Nanobody variants against a bacterial cupin domain-containing protein

The target is a bacterial cupin domain-containing protein, possibly a single domain of it.

Target sequence: MEKHNLKHLGDGIVESWKSFNISQVNSNNVRFRVMENVTASWHSHSTSDELFYVISGTVHIDTEDGTHTLSANELLIVPAKTKHRARVEGKATLLVIDKIE

Starting nanobody (both chains are numbered sequentially): QVQLQESGGGLVQAGGSLRLSCAVSGSLSSSSSLDWYRQAPGKQRELVASLFDRDGAMYADSVKGRFTITRDNAKNTVYLQMNSLKPEDTAVYYCHAGDNSLRLGRRGPRYWGQGTQVTVSS

This is the structural model for those sequences.
């Protein structure tokens, strides 16, 4: 087993958007993501939920019904079949948990 | 051992379209992303488009709505469809693959193609 320091996990990452696999928990991926001044494309997952937890910065989760704004230490679970996109002005780091497929 | 080979570059008039291809030989890990970068003369290399696993695609603001990254798993090839090209899109375009696993705080290996020139005339 390996301990991860979320505060420092992004140190040395120069890309303005990337996802990294940290590990797996049961049937789920645990991913670390860096986003800086980017908007992901609209998408949805037909059979799985997706958890967004903000480590630092501010992340906007746009949905068809509105936008959910997350600050550090906030999380949102996006249910299956929900069309959404993550959008970041400035820099943010986050954990993303989704189903292994 | 992974190798990336770009093709599809060339000279095109502003407003035109090009489709870049990147053939991937060898095996990439399931944690790998496939990306397109570009470098204009005298400028730093910049990330243009990224296709990562099941997270969808991400694009630089300068190309959003005009460029589309896709992958054909059967042909082990990634594409960059470039529409509504502008003179500022003139650059060498590079295919990039990176194993995005974090093991003991270290990133996996990264691979680059040799690049393909795109020139957009006014």
């Amino acid at each position: 087993m390996e301990k991860h320091n979320l505060k420092h996990l992004g140190d040395g990452i120069v890309e303005s958007w990337k996802s990294f696999n940290i590990s797996q928990v049961n049937s789920n991926n645990v991913r670390f993501r860096v986003m800086e001044n980017v908007t992901a494309s609209w998408h949805s997952h037909s059979t799985s939920d997706e958890l967004f937890y903000v480590i630092s910065g501010t992340v906007h989760i746009d949905t068809e019904d509105g936008t959910h704004t997350l600050s550090a230490n906030e999380l949102l679970i996006v249910p299956a079949k929900t069309k959404h996109r993550a959008r970041v002005e400035g820099k943010a780091t986050l954990l993303v948990i989704d189903k292994i497929e | 051992q992974v190798q990336l080979q770009e093709s599809g570059g060339g000279l095109v008039q502003a407003g035109g379209s090009l489709r870049l291809s990147c053939a991937v030989s060898g095996s990439l890990s399931s944690s790998s992303s496939l990306d397109w970068y570009r470098q204009a003369p005298g400028k730093q290399r910049e990330l243009v488009a990224s296709l990562f696993d099941r997270d969808g695609a991400m694009y630089a603001d300068s190309v959003k709505g005009r460029f589309t990254i896709t992958r054909d798993n059967a042909k082990n090839t990634v594409y960059l469809q470039m529409n509504s090209l502008k003179p500022e899109d003139t650059a060498v375009y590079y295919c990039h693959a990176g194993d995005n696993s974090l093991r003991l705080g270290r990133r996996g290996p990264r691979y680059w193609g040799q690049g393909t020139q795109v020139t957009v005339s006014s």

All structures and outcomes described here are computed predictions, not experimental measurements.

1. For the Leu102→Ile variant, binding to the target probably persists unchanged. Both side chains sit in CDR3 against target Leu9 and Phe20, although isoleucine lacks the backbone hydrogen bond to target Asn21. Preserving the hydrophobic contact appears sufficient, and the starting design remains the reference.

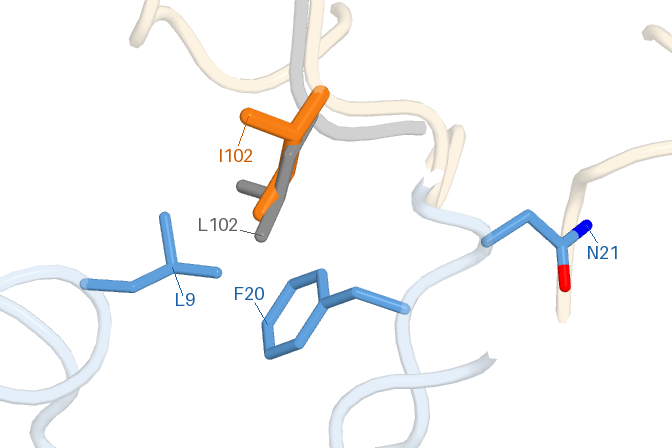
Leu102→Ile beside target Leu9, Phe20 and Asn21, with the old side chain gray, the new one orange and target residues blue. Throughout, dashed lines are the polar contacts of just the one model drawn; the description keeps to bonds found in a majority of the models.

2. If Ser50→Asp is introduced in CDR2, the predicted verdict for binding is no change. Aspartate keeps the contact with target Trp17 and adds a salt bridge to target Lys18, but binder Ser33 loses its hydrogen bond to that lysine. One polar partner may simply displace another. Ser50 stays.

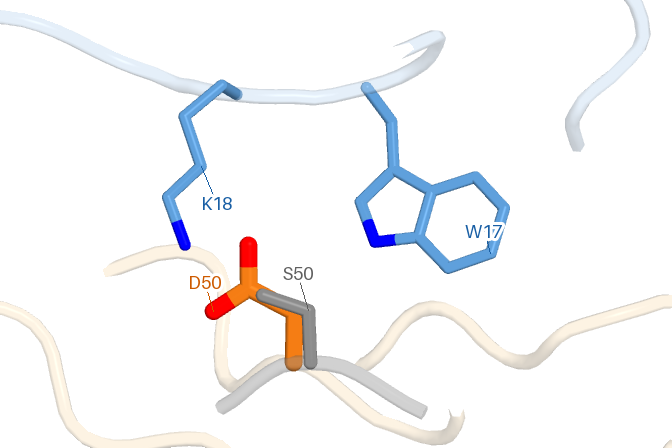
Ser50→Asp with target Trp17 and Lys18.

3. The Asn100→Tyr variant is predicted to bind about as strongly as the reference. In CDR3, tyrosine keeps the contact with target Phe20 and adds one with Lys18, but gives up the backbone hydrogen bond to target Asn21. Binder Arg107 also leaves Phe20, so gains and losses plausibly cancel. Asn100 stays.

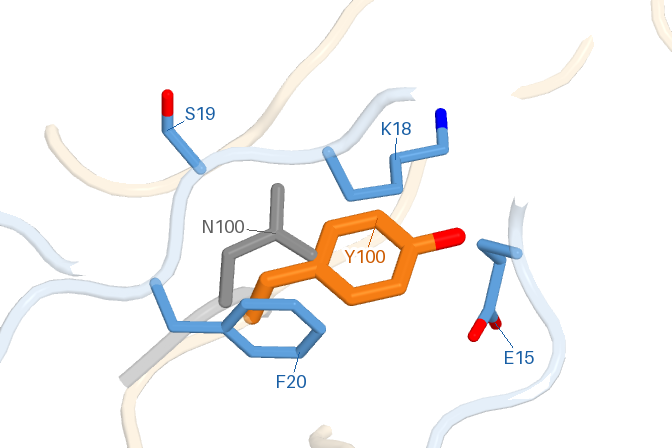
Asn100→Tyr with target Glu15, Lys18, Ser19 and Phe20.

4. The Asp35→Glu variant is expected to keep the affinity of the reference. Either acid at this CDR1 position forms a salt bridge with target Lys18, whose flexible side chain can presumably accommodate the extra length. The replacement is not adopted.

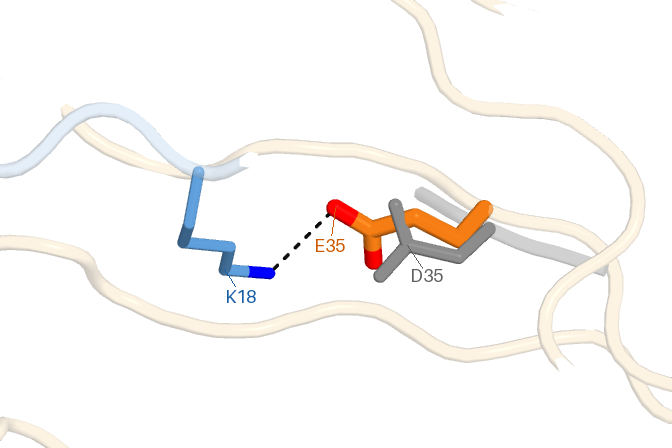
Asp35→Glu with target Lys18.

5. Asn100→Trp has no clear predicted effect on binding. Asparagine touches target Phe20 and bonds to Asn21 through the backbone, whereas the tryptophan cannot be placed reliably. The result is therefore uncertain and has no explanation in the contacts. The reference stands.

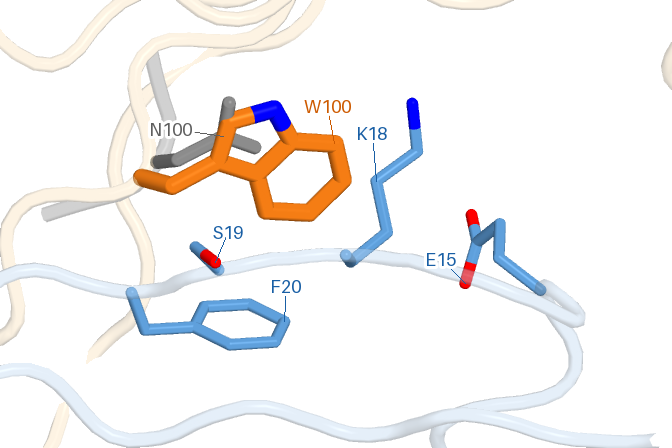
Asn100→Trp with target Glu15, Lys18, Ser19 and Phe20.

6. For the Arg54→Gly variant, binding probably stays the same. This CDR2 arginine forms a salt bridge with target Glu101 and a hydrogen bond to the backbone of target Lys99, while glycine only grazes target His43 and His45. The arginine's interactions seem to bring little net benefit, but glycine offers no advantage and is not kept.

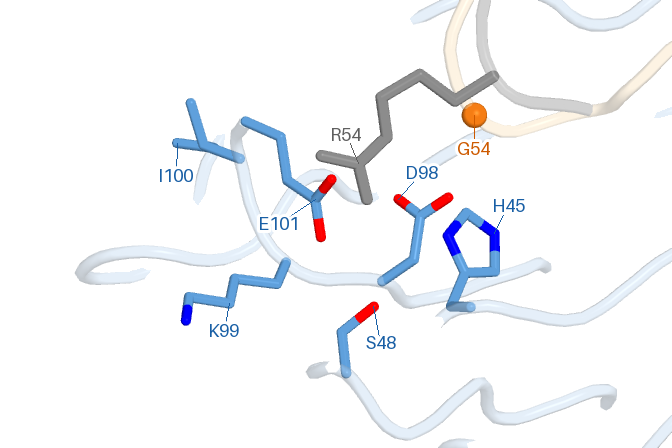
Arg54→Gly with target His45, Lys99 and Glu101.

7. With Arg107→Leu in CDR3, the predicted verdict is improvement. The salt bridge to target Glu15 disappears, as does the hydrogen bond from binder Ser33 to target Lys18, while contact with target Phe20 remains. A sizable nonpolar side chain probably suits that aromatic ring better than a flexible, charged one. This variant becomes the reference.

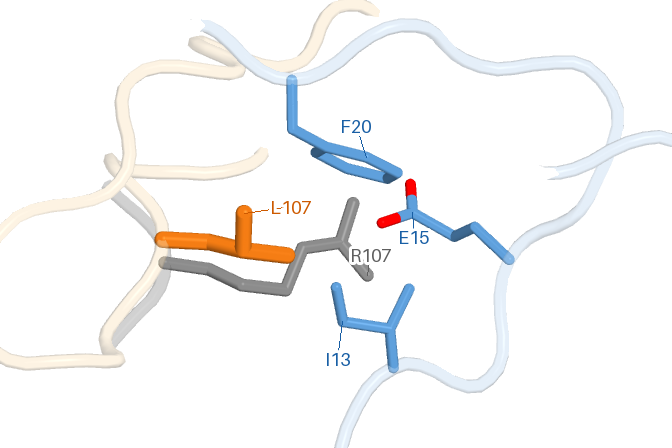
Arg107→Leu with target Ile13, Glu15 and Phe20.

8. The Tyr59→Phe variant is modelled to bind as strongly as the reference. Both CDR2 rings make only glancing contact with target Trp17 and Val38, and phenylalanine also brushes Thr39. The hydroxyl appears to contribute little. Tyr59 is retained.

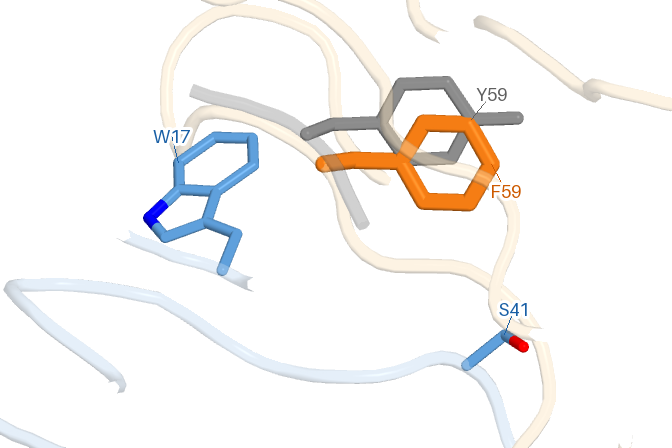
Tyr59→Phe with target Trp17 and Ser41.

9. The Met58→Ile variant is predicted to gain affinity. This CDR2 residue lies on a hydrophobic patch of target Trp17, Met35, Val38 and Ala40, and isoleucine keeps all but Met35. Its compact, less flexible side chain may fit the patch more snugly. Elsewhere, binder Leu102 gains contact with target Ile22, while binder Asp55 loses both a salt bridge to target Arg33 and its unfavorable proximity to target Glu50 and Asp98. Ile58 joins the reference.

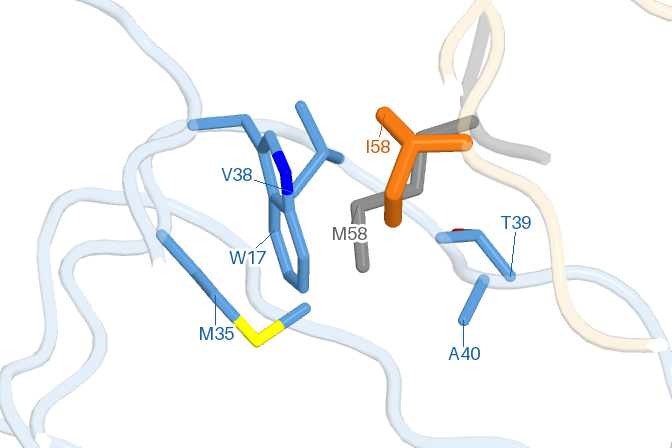
Met58→Ile with target Trp17, Met35, Val38, Thr39 and Ala40.

10. Gly105→Ser in CDR3 is computed to be unfavorable for binding. Both residues make only marginal contact with target Glu2, so direct contacts do not explain the loss. The loop may need a backbone shape that glycine adopts more easily. Gly105 stays.

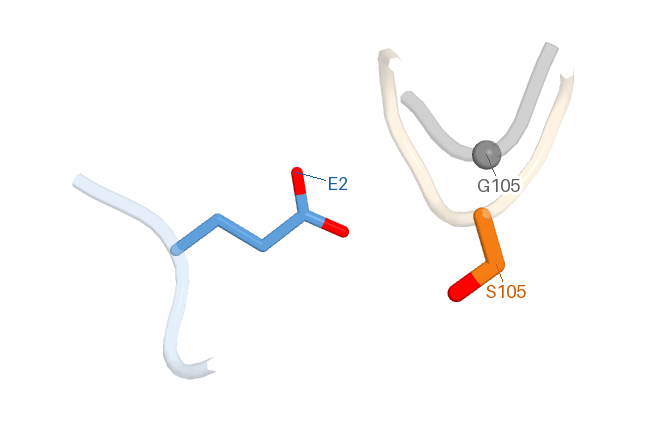
Gly105→Ser with target Glu2.

11. For the Leu107→Val variant, predicted binding deteriorates sharply. Leucine rests against target Phe20, but valine has no dependable modelled position. Being one carbon shorter, it may fail to reach the ring, though this is conjecture. Leu107 is retained.

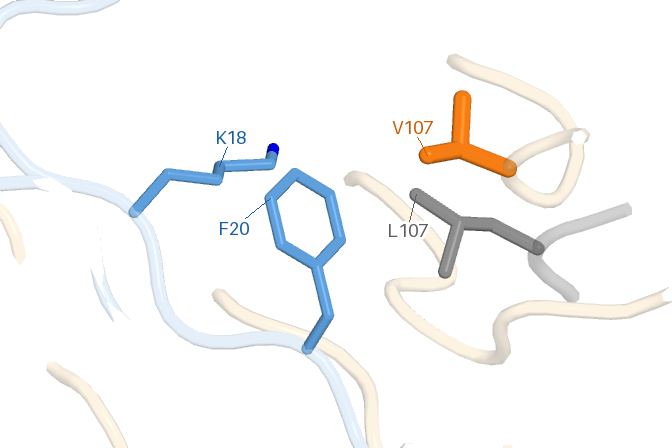
Leu107→Val with target Lys18 and Phe20.

12. If Arg54→Glu is introduced, binding is expected to improve. The salt bridge to target Glu101 is lost, and glutamate finds no stable partner. Instead, binder Ser50 hydrogen-bonds to target Trp17, and framework residues Asp61 and Lys64 meet target Val38 and Thr39, respectively. Since glycine was neutral on an earlier reference, removing arginine may not be the whole reason; the negative charge may encourage a slightly different seating of the nanobody. Glu54 is carried forward.

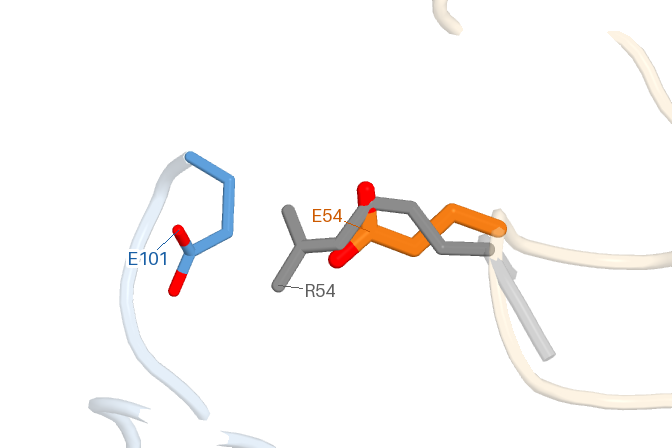
Arg54→Glu with target Glu101.

13. The Asn100→Ser variant is predicted to bind less strongly than the reference. Serine keeps the contacts with target Phe20 and Asn21, but trades packing against target Ser19 for a hydrogen bond to its backbone. Binder Leu102 also loses target Ile22. As the two larger residues were tolerated earlier, serine may be too small to fill this site. Asn100 stays.

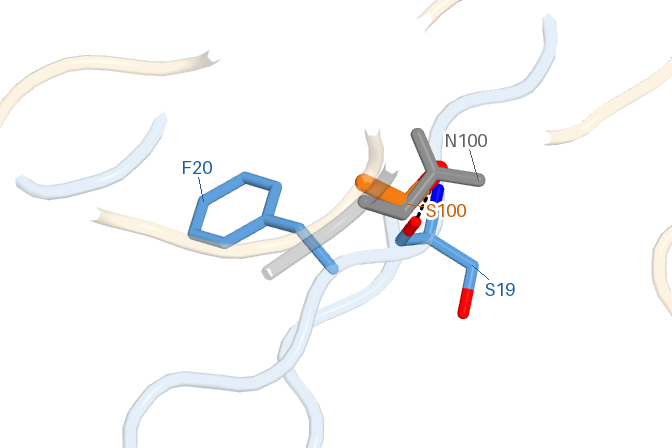
Asn100→Ser with target Ser19 and Phe20.

14. The Leu107→Ile variant is expected to keep the affinity of the reference. Both isomers lie against target Phe20. Isoleucine branches near the backbone as valine does, so valine's poor result more likely reflects size than branching. Leucine remains in place.

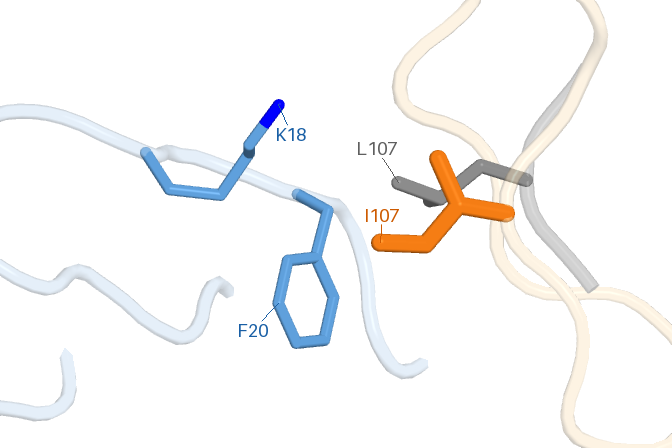
Leu107→Ile with target Lys18 and Phe20.

15. Ile58→Phe is computed to be strongly unfavorable. The ring keeps target Trp17 and Ala40 and reaches Met35, but loses target Val38 and Thr39, which isoleucine touches in the current reference. Binder Leu102 again parts from target Ile22. Hydrophobicity alone seems insufficient here, and a broad, rigid ring probably fits the patch badly. Ile58 stays.

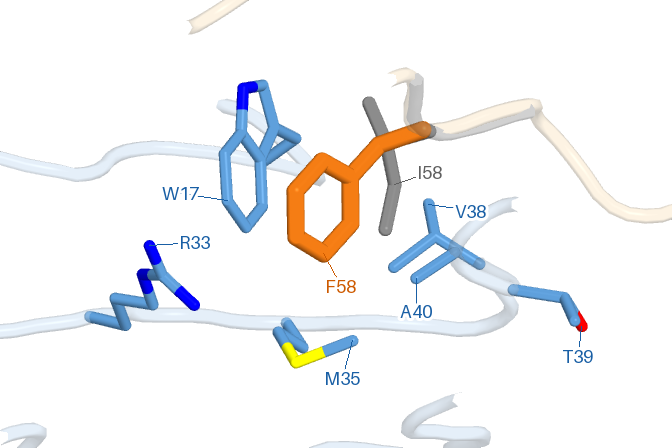
Ile58→Phe with target Trp17, Met35, Val38, Thr39 and Ala40.

16. For the Ala57→His variant, binding probably deteriorates. Alanine in CDR2 holds target Ser41 through backbone hydrogen bonds, and histidine keeps these while adding a further hydrogen bond and packing against the same serine. Binder Asp53 gains a salt bridge to target Arg31, but binder Ile58 loses target Thr39 and binder Leu102 loses target Ile22. The larger side chain may disturb the surrounding fit. The reference is unchanged.

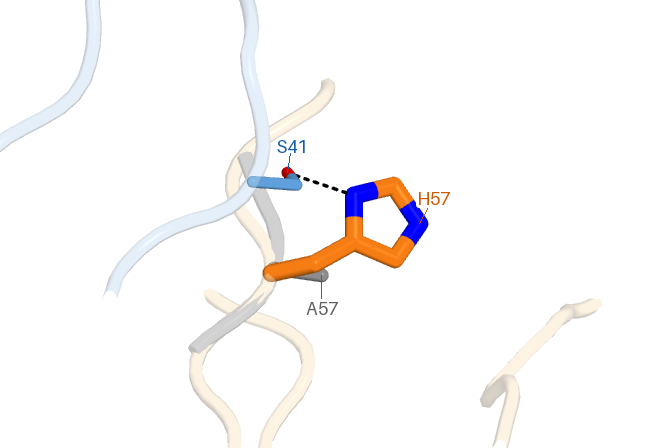
Ala57→His with target Ser41.

17. With Gly56→His in CDR2, the predicted verdict is improvement. Glycine only skims target Ser41, whereas histidine lies against target His43 and hydrogen-bonds to it. A polar ring can supply both kinds of contact, which likely explains the gain. The salt bridge from binder Asp53 to target Arg31 also appears, but it did not rescue the previous variant. His56 enters the reference.

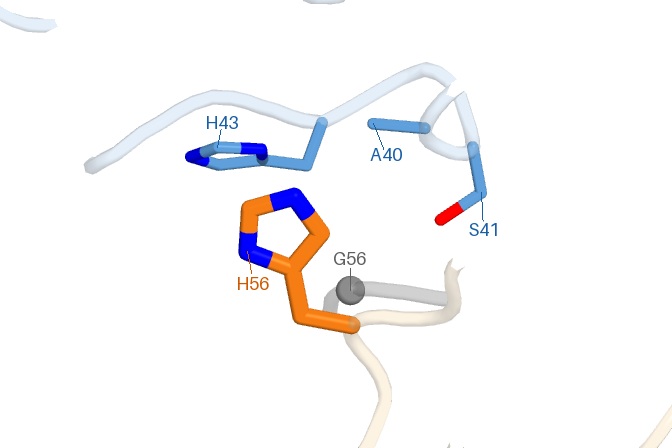
Gly56→His with target Ala40, Ser41 and His43.

18. The Ala57→Thr variant is predicted to bind far less strongly than the reference. Threonine preserves the backbone bonds to target Ser41 and adds another hydrogen bond to it, while binder Phe52 loses contact with target Arg33. The contacts do not fully account for so large a drop. Taken with the histidine result, it suggests little room for more than a methyl group. Ala57 is retained.

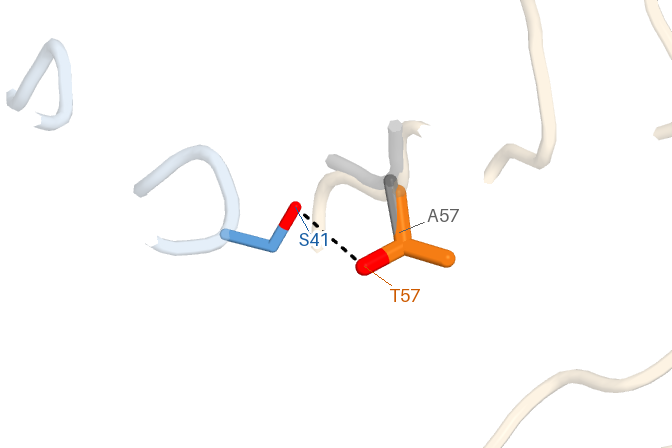
Ala57→Thr with target Ser41.

The best design overall is variant 17, which carries Arg54→Glu, Gly56→His, Met58→Ile and Arg107→Leu. It is predicted to bind far better than the starting nanobody, with moderate confidence in the modelled interface.

Final sequence: QVQLQESGGGLVQAGGSLRLSCAVSGSLSSSSSLDWYRQAPGKQRELVASLFDEDHAIYADSVKGRFTITRDNAKNTVYLQMNSLKPEDTAVYYCHAGDNSLRLGRLGPRYWGQGTQVTVSS

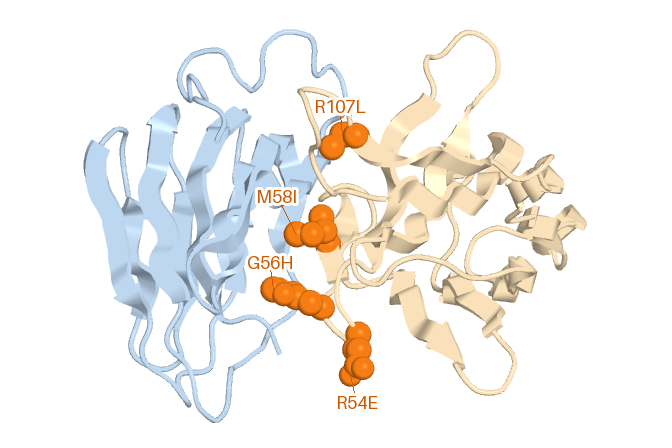
The whole final complex, with the target pale blue, the binder pale orange and the side chains that differ from the start as orange spheres.

The predictions favor a binder that covers two hydrophobic patches on the target's strands. At target Trp17, Val38 and Ala40, they prefer a compact aliphatic residue, isoleucine, at binder position 58, with binder Leu47 and Phe52 also covering Trp17. At target Phe20, they prefer leucine or isoleucine at binder position 107, supported by binder Asn100 and by Leu102, which also reaches target Ile22.

Backbone hydrogen bonds secure these patches, linking binder Asn100 and Leu102 to target Asn21, and binder Ala57, Tyr59 and Asp61 to target Ser41, Thr39 and Asn37, respectively. Around them, the predictions favor histidine at binder position 56 facing target His43, alanine at 57, glutamate at 54 and glycine at 105.

The replacements to avoid, on these predictions, are an aromatic ring at binder position 58, larger side chains at 57, valine at 107 and serine at 100 or 105. Extra polar contacts are a poor guide on their own: new hydrogen bonds to target Ser41 accompany weaker predicted binding, and two of the four adopted replacements remove a salt bridge made by the original side chain.